# Designing a minibinder against a lipocalin-like domain

The target is a lipocalin-like domain-containing protein from an Acidobacteriota bacterium.

Target sequence: MRKYVFGACLVLAASAFGQGARSADPIFGRWMMDQTRSVNNRNGDHAKFPTQHVRILAPEAGGVRNTLADSPTSSPTYSYAAPFDGKDHPDSRTPGKDQTLAHWHLAPDLIVRLQKTDGKASEWVIYTVSSDGKTFTSISWAPSKPDLQDVQVFTRGN

Starting binder sequence: MSFIKDLKEFIKEEGLPDDEIDEELFEKMDPRGRAQFIIYAMKDLDVSSIEDFLNEAYERYKKSK

This is the structural model for those sequences.
């Protein structure tokens, strides 16, 4: 049975002098949306994505910088940083609103995020990557409606 | 390393059936299947209990690295 750290751990181990090691975790990278496998069903309407979103996950200060753009050539829709400490931090994407994000990095290929609005859980997100390190999947849902999901599938870019 | 083992133990401690969590099947799933399995395991539990579990699992993961 292959372990989830196969490709990323091999790169990290081969770079004995490279202490920037977070790039070896397979979940970090520049991810190009596969629109055909992505469906936003948060509203039950199976909405498609009209453009190829680009998501960049990069290690930053004990956490992640998460950047999203609506196309490969557009400016980011957002870019936020958050630590992997499981604590509620203000969501910089929504200044002036009582929204917070908490993140857990539970394996090299697994991040969980919880959003709260006015102190109340409003959205879960799971980020995961395939064993070969080439496919990233983001699934988000409201706690009360786990079957109504926004599913975004990406392939690794450069 | 073994988030799915931690999840199985958590489900058992909460008094829910844990025999549906197959660690070897989880290791073979594609990423969407893994995420759905996690969502299914967590869907009947309250958020604060899940937060406590995630904090403990994260501490074990940090120590394993």
């Amino acid at each position: 049975m292959r372990k989830y750290v196969f490709g990323a751990c091999l790169v990290l181990a081969a770079s004995a002098f490279g202490q920037g090691a977070r790039s070896a975790d397979p979940i970090f990278g520049r991810w190009m949306m596969d629109q055909t496998r992505s469906v936003n069903n948060r509203n039950g309407d199976h909405a498609k994505f009209p453009t190829q979103h680009v998501r960049i996950l990069a290690p930053e200060a004990g956490g992640v910088r998460n950047t999203l753009a609506d196309s490969p050539t557009s400016s980011p829709t957002y870019s936020y940083a958050a630590p992997f400490d499981g604590k509620d931090h203000p969501d910089s994407r929504t200044p002036g609103k009582d929204q917070t994000l908490a993140h857990w990095h539970l394996a090299p290929d697994l991040i969980v995020r919880l959003q709260k609005t006015d102190g109340k859980a409003s959205e879960w997100v799971i980020y995961t990557v395939s064993s070969d390190g080439k496919t990233f999947t983001s699934i988000s849902w409201a706690p009360s409606k786990p079957d109504l999901q926004d599913v975004q599938v990406f392939t690794r870019g450069n | 390393m073994s988030f799915i083992k931690d999840l199985k133990e958590f489900i058992k401690e909460e008094g829910l059936p844990d025999d549906e969590i197959d660690e070897e099947l989880f290791e073979k799933m594609d990423p969407r299947g893994r995420a759905q399995f996690i969502i299914y395991a967590m869907k009947d539990l309250d958020v604060s209990s899940i937060e406590d579990f995630l904090n403990e699992a994260y501490e074990r993961y940090k120590k394993s690295k």

All structures and outcomes described here are computed predictions, not laboratory measurements.

## Step 1: F3W

Binder F3, in helix 1, rests against target L106 and L110. With tryptophan there, the design is predicted to bind far more weakly than the start. W3 touches the same leucines, so the contacts alone do not explain the loss; the larger ring may be harder to accommodate. F3 stays.

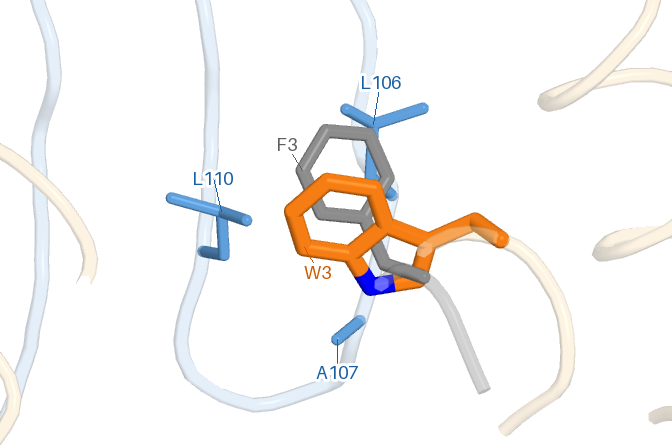
F3W beside target L106, A107 and L110, with the old side chain in gray, the new one in orange and target residues in blue. Each close-up shows one of several predicted models, with close polar atoms joined by dashes; the description keeps to bonds found in a majority of the models.

## Step 2: M1K and Q36L

Binder M1 has no lasting contact with the target, while Q36, in helix 3, hydrogen-bonds to target Q149. Predicted binding is reduced, and both edits are dropped. K1 stays off the interface, and L36 lies against target I139. Leucine cannot replace the amide's hydrogen bond, which is the likelier cost, although the edits are not tested separately.

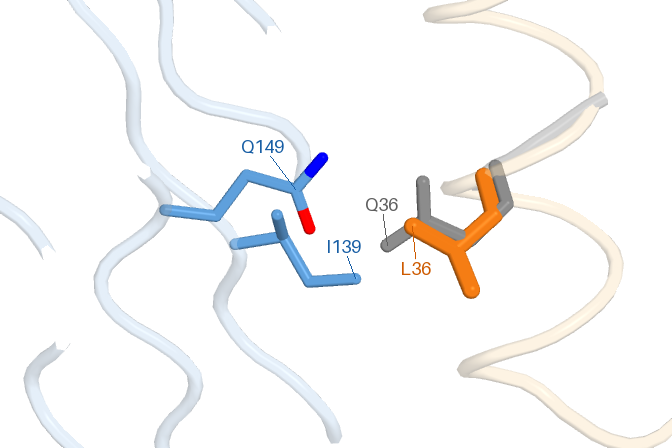
Q36L with target I139 and Q149.

## Step 3: I50M

Binder I50, in helix 4, leans on target W124. Methionine leaves predicted binding essentially unchanged and is not adopted. M50 meets the same ring, and binder V47 picks up target P143. Either hydrophobic side chain seems able to cover this surface.

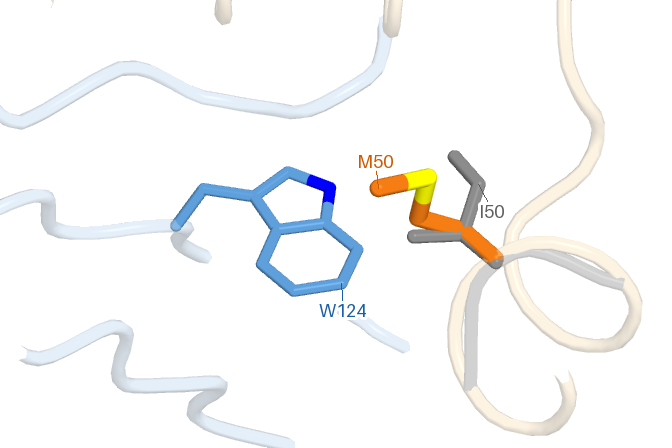
I50M next to target W124.

## Step 4: I39L

Binder I39, in helix 3, contacts target W141. The leucine variant scores about level with the start, so isoleucine remains. L39 touches W141 and also target Q149, suggesting that the exact branching matters little here.

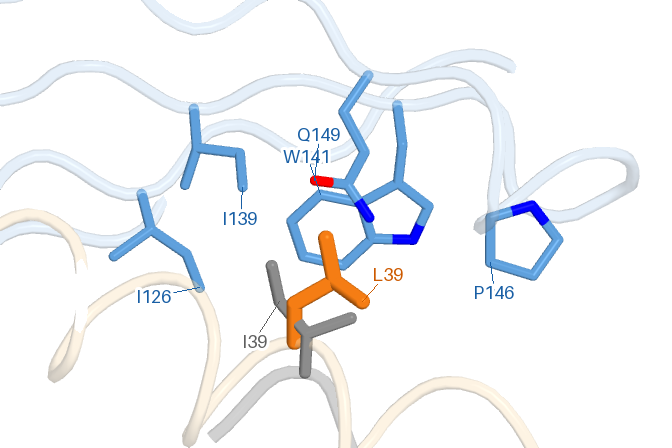
I39L among target I126, I139, W141, P146 and Q149.

## Step 5: L54I and A57M

In binder helix 4, L54 sits against target W104 and W124, and A57 grazes target L106. The pair of edits is strongly disfavored by the calculation and is discarded.

I54 keeps both tryptophans and reaches L106, while M57 finds no stable partner. The binder shifts: its F3 and I38 leave target L110, and its R34 loses a salt bridge to target D109. New contacts from binder R32 and Q36 evidently do not compensate. Isoleucine's branch near the backbone or methionine's bulk could each disturb the fit.

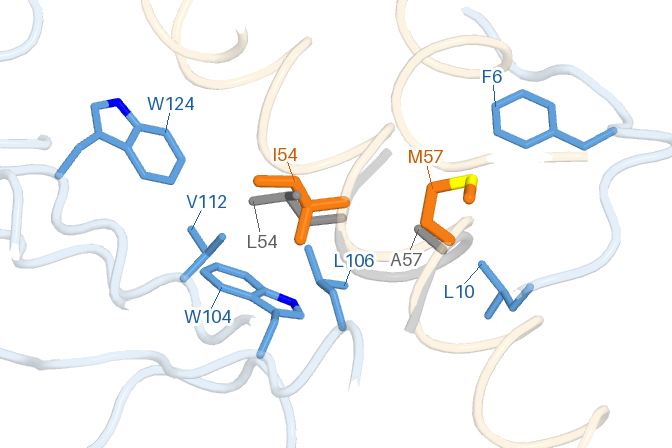
L54I and A57M near target W104, L106, V112 and W124.

## Step 6: E24A and Y61K

Binder E24, in helix 2, makes no persistent target contact. Y61, in helix 4, lies across target H105, L106, A107 and P108. The modelled interaction gets much weaker, and neither edit is kept.

A24 is also away from the target. K61 hydrogen-bonds to the H105 backbone and touches L106, but no longer covers A107 or P108. Losing the broad aromatic face is the probable cause, though E24A may contribute.

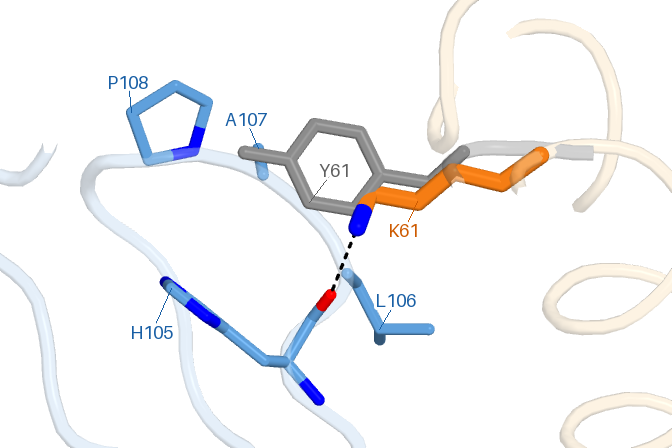
Y61K alongside target H105, L106, A107 and P108.

## Step 7: P31R

Binder P31, in helix 3, nestles against target T128, V129 and S130. Arginine scores far below the starting design and is rejected. R31 touches the same residues, but binder R32 loses target V151 and binder E51 loses target W104. A long, charged side chain probably crowds a site suited to a small one.

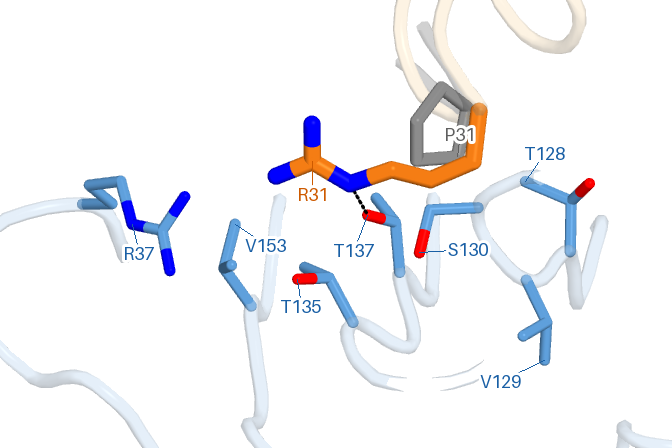
P31R with target R37, T128, V129, S130, T135 and T137.

## Step 8: Y58E

Binder Y58, in helix 4, contacts target F84, W104 and H105 and hydrogen-bonds to the F84 backbone. With glutamate, the design is predicted to bind more tightly and becomes the best design so far.

E58 still touches F84 and W104, and now hydrogen-bonds to the H105 backbone. Its neighbors gain too: binder K62 bonds to the F84 backbone, Y61 bonds to target D25, and L54 reaches target L106. A carboxylate is a good acceptor for a backbone NH, and the slimmer side chain may let the helix settle closer.

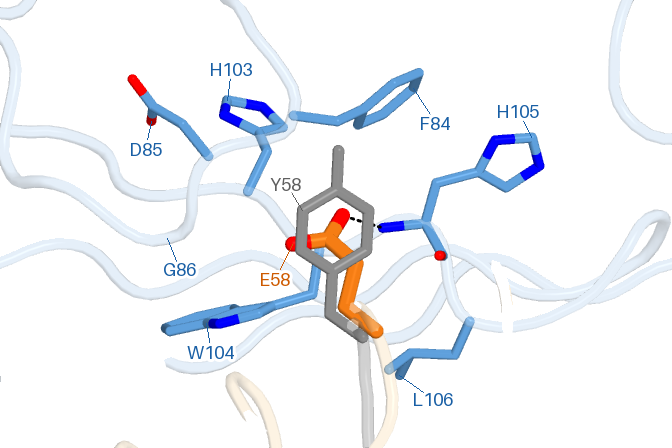
Y58E near target F84, H103, W104 and H105.

## Step 9: R32S

Binder R32, in helix 3, touches target V151. Serine leaves predicted binding about where it is in the best design so far, and arginine is retained. S32 only brushes target T137 and I139, so the arginine's contact appears to be worth little.

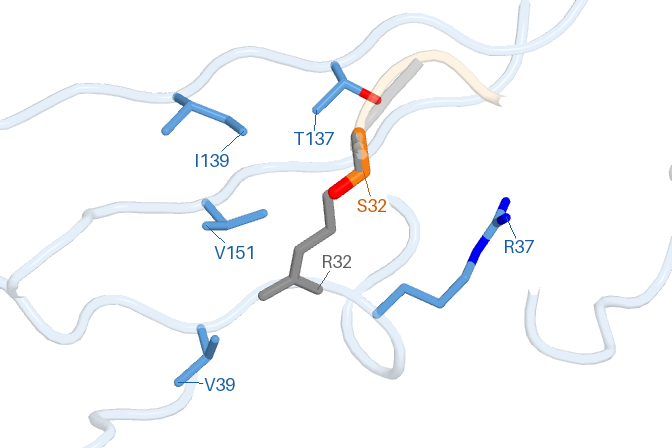
R32S with target R37, T137, I139 and V151.

## Step 10: L54A and K62H

Binder L54 now contacts target W104, L106 and W124, and K62 hydrogen-bonds to the target F84 backbone. Predicted binding is sharply reduced, so both edits are abandoned.

A54 reaches only W104, and H62 makes glancing contact with target R22 and F84. Alanine probably leaves a gap in the hydrophobic patch, although the lost hydrogen bond cannot be ruled out from this step alone.

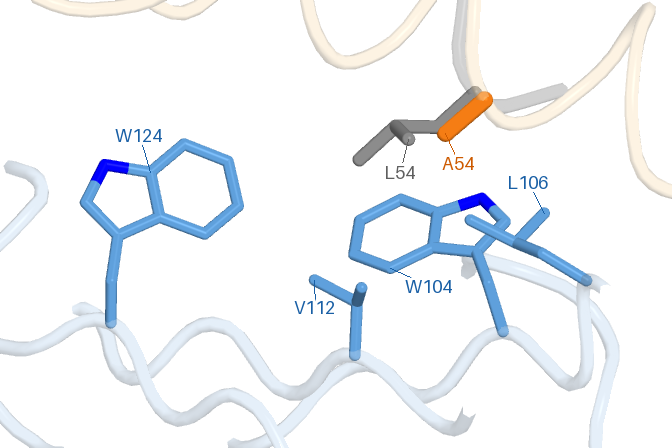
L54A among target W104, L106, V112 and W124.

## Step 11: I39K and M42L

In binder helix 3, I39 at this point touches target I126, I139 and W141, and M42 rests on target W124. The calculation favors the double edit, which becomes the best design so far.

K39 stays against W141 and hydrogen-bonds to target Q149 and the backbone of target P146. L42 has no regular target contact, and binder V47 loses W124. Lysine plausibly suits the site because its hydrocarbon stretch covers the ring while its amine reaches polar partners. The credit cannot be divided between the edits, however.

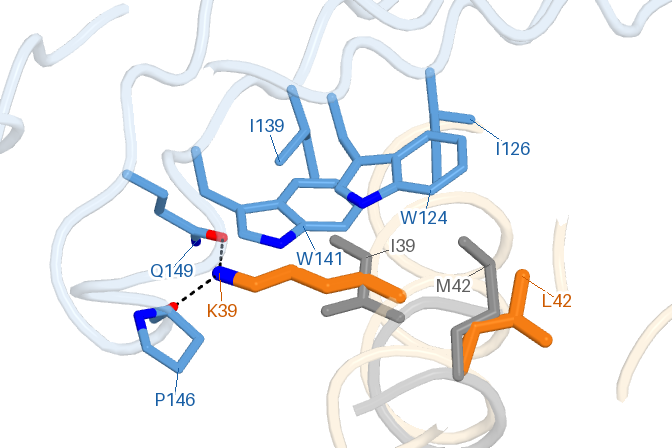
I39K and M42L with target W124, W141, P146 and Q149.

## Step 12: Y61F

Binder Y61 covers target H105 through P108 and hydrogen-bonds to target D25. Predicted binding is about unchanged with phenylalanine, and tyrosine stays.

F61 loses the D25 bond but covers the same stretch, adding contact and a backbone hydrogen bond with target R22. Together with step 6, this suggests that the ring matters more than the hydroxyl.

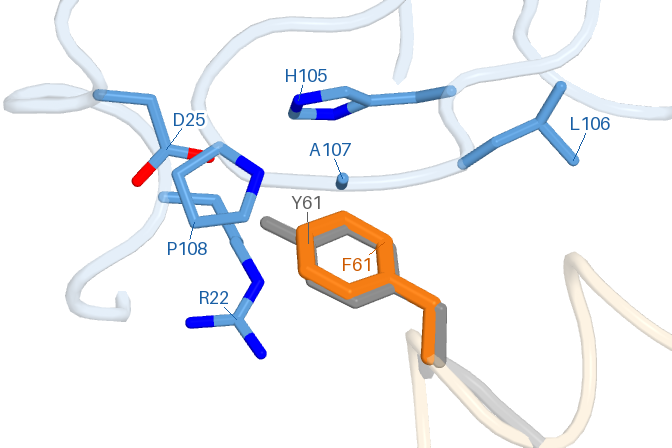
Y61F beside target R22, D25 and H105 through P108.

## Step 13: I50L and E51Y

Binder I50 contacts target W124. Binder E51 touches target W104 and L114 and forms a salt bridge with target K116, while lying close to the like charge of target D88. The variant scores below the best design so far and is set aside.

L50 keeps W124. Y51 hydrogen-bonds to D88 and touches target A102, W104, L114 and K116, but cannot form the salt bridge. Since position 50 tolerates methionine, the lost charge pair is the likelier cause, though leucine there is not tested alone.

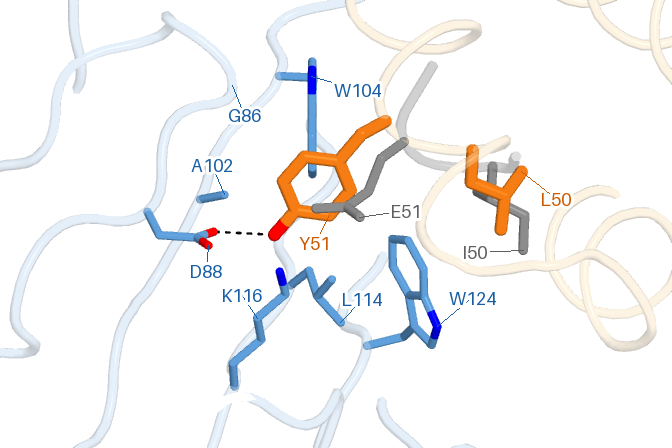
E51Y and I50L with target D88, A102, W104, L114, K116 and W124.

## Step 14: L54Q

Binder L54 fills the space between target W104, L106 and W124. Glutamine is heavily disfavored by the calculation, so leucine stays. No reliable binding arrangement emerges, and new contacts cannot be assigned. Placing a polar amide among these nonpolar side chains is probably costly. With steps 5 and 10, this points to a site sensitive to polarity and perhaps to size and shape.

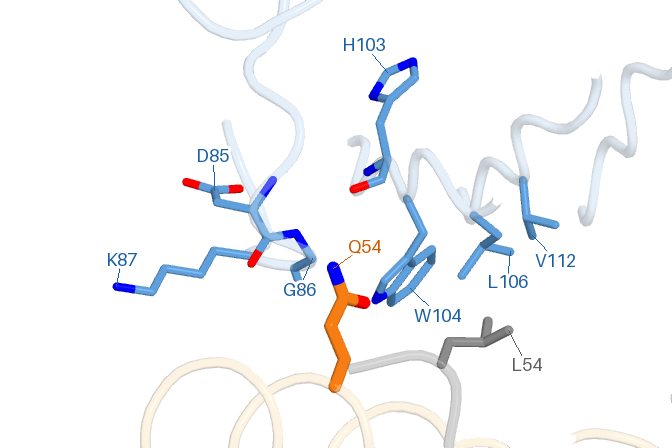
L54Q laid onto the earlier design's pose, near target W104, L106 and V112.

## Step 15: P31S, R32E and R34K

All three edits fall in binder helix 3. P31 touches target T128, V129, S130 and T135, with a backbone hydrogen bond to T128. R32 contacts target T137 and V151. R34 forms a salt bridge with target D109 and bonds to the V129 backbone. The modelled interaction gets stronger, and this variant becomes the best design so far.

S31 keeps proline's contacts, adds target F136 and hydrogen-bonds to T137. E32 forms a salt bridge with target R37, as does binder D30. K34 preserves arginine's interactions and adds contact with T128 and a hydrogen bond to target S131. A small polar residue at 31 and an acid facing R37 both make chemical sense, but no edit is isolated.

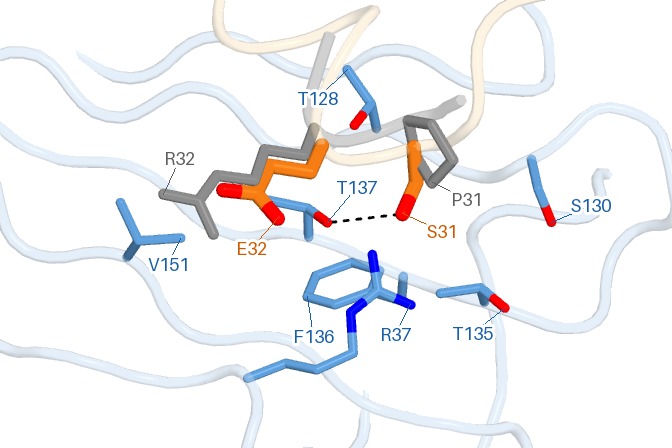
P31S and R32E with target R37, T128, S130, T135, F136 and T137.

## Step 16: K62L

Binder K62 hydrogen-bonds to the backbone of target F84. Leucine scores about the same as the best design so far and is not carried forward. L62 makes no sustained target contact, while binder K65 gains a salt bridge to target D25. The F84 bond seems dispensable or replaceable, which makes L54A the stronger suspect in step 10.

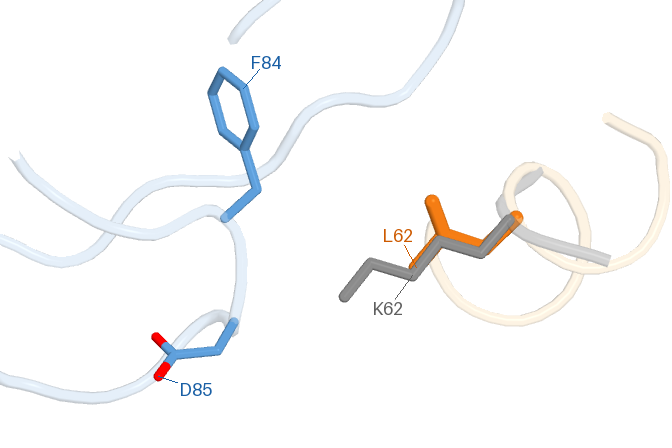
K62L near target F84 and D85.

## The final design

The best design overall comes from step 15 and carries P31S, R32E, R34K, I39K, M42L and Y58E. It is predicted to bind far more tightly than the start, with a confidently modelled interface.

Final binder sequence: MSFIKDLKEFIKEEGLPDDEIDEELFEKMDSEGKAQFIKYALKDLDVSSIEDFLNEAEERYKKSK

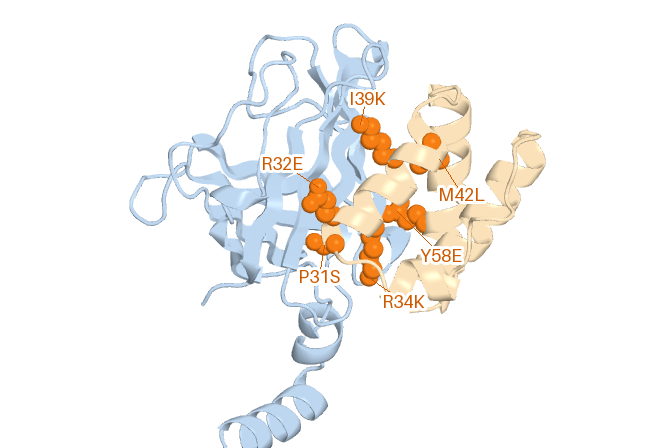
The final complex, with the target in pale blue, the binder in pale orange and side chains that differ from the start as orange spheres.

## What this target wants from a binder

The predictions favor a hydrophobic center. Binder position 54 prefers leucine against target W104, L106, V112 and W124. Position 61 suits an aromatic ring over target H105 through P108, and position 3 prefers phenylalanine to tryptophan beside target L106 and L110. Position 50 accepts isoleucine or methionine on W124.

Around this center, they favor polar side chains with specific partners. The clearest case is binder E58, bonding to the target H105 backbone. Evidence from combined edits also supports a small residue such as serine at 31, glutamate at 32 facing target R37, a basic residue at 34 facing target D109, and lysine at 39 along target W141. Binder Q36 and E51 appear worth keeping for target Q149 and K116.

The predictions argue against a long, charged side chain at 31, a polar or undersized one at 54, and loss of the ring at 61. They also caution against trading a hydrogen bond or salt bridge merely for more surface contact.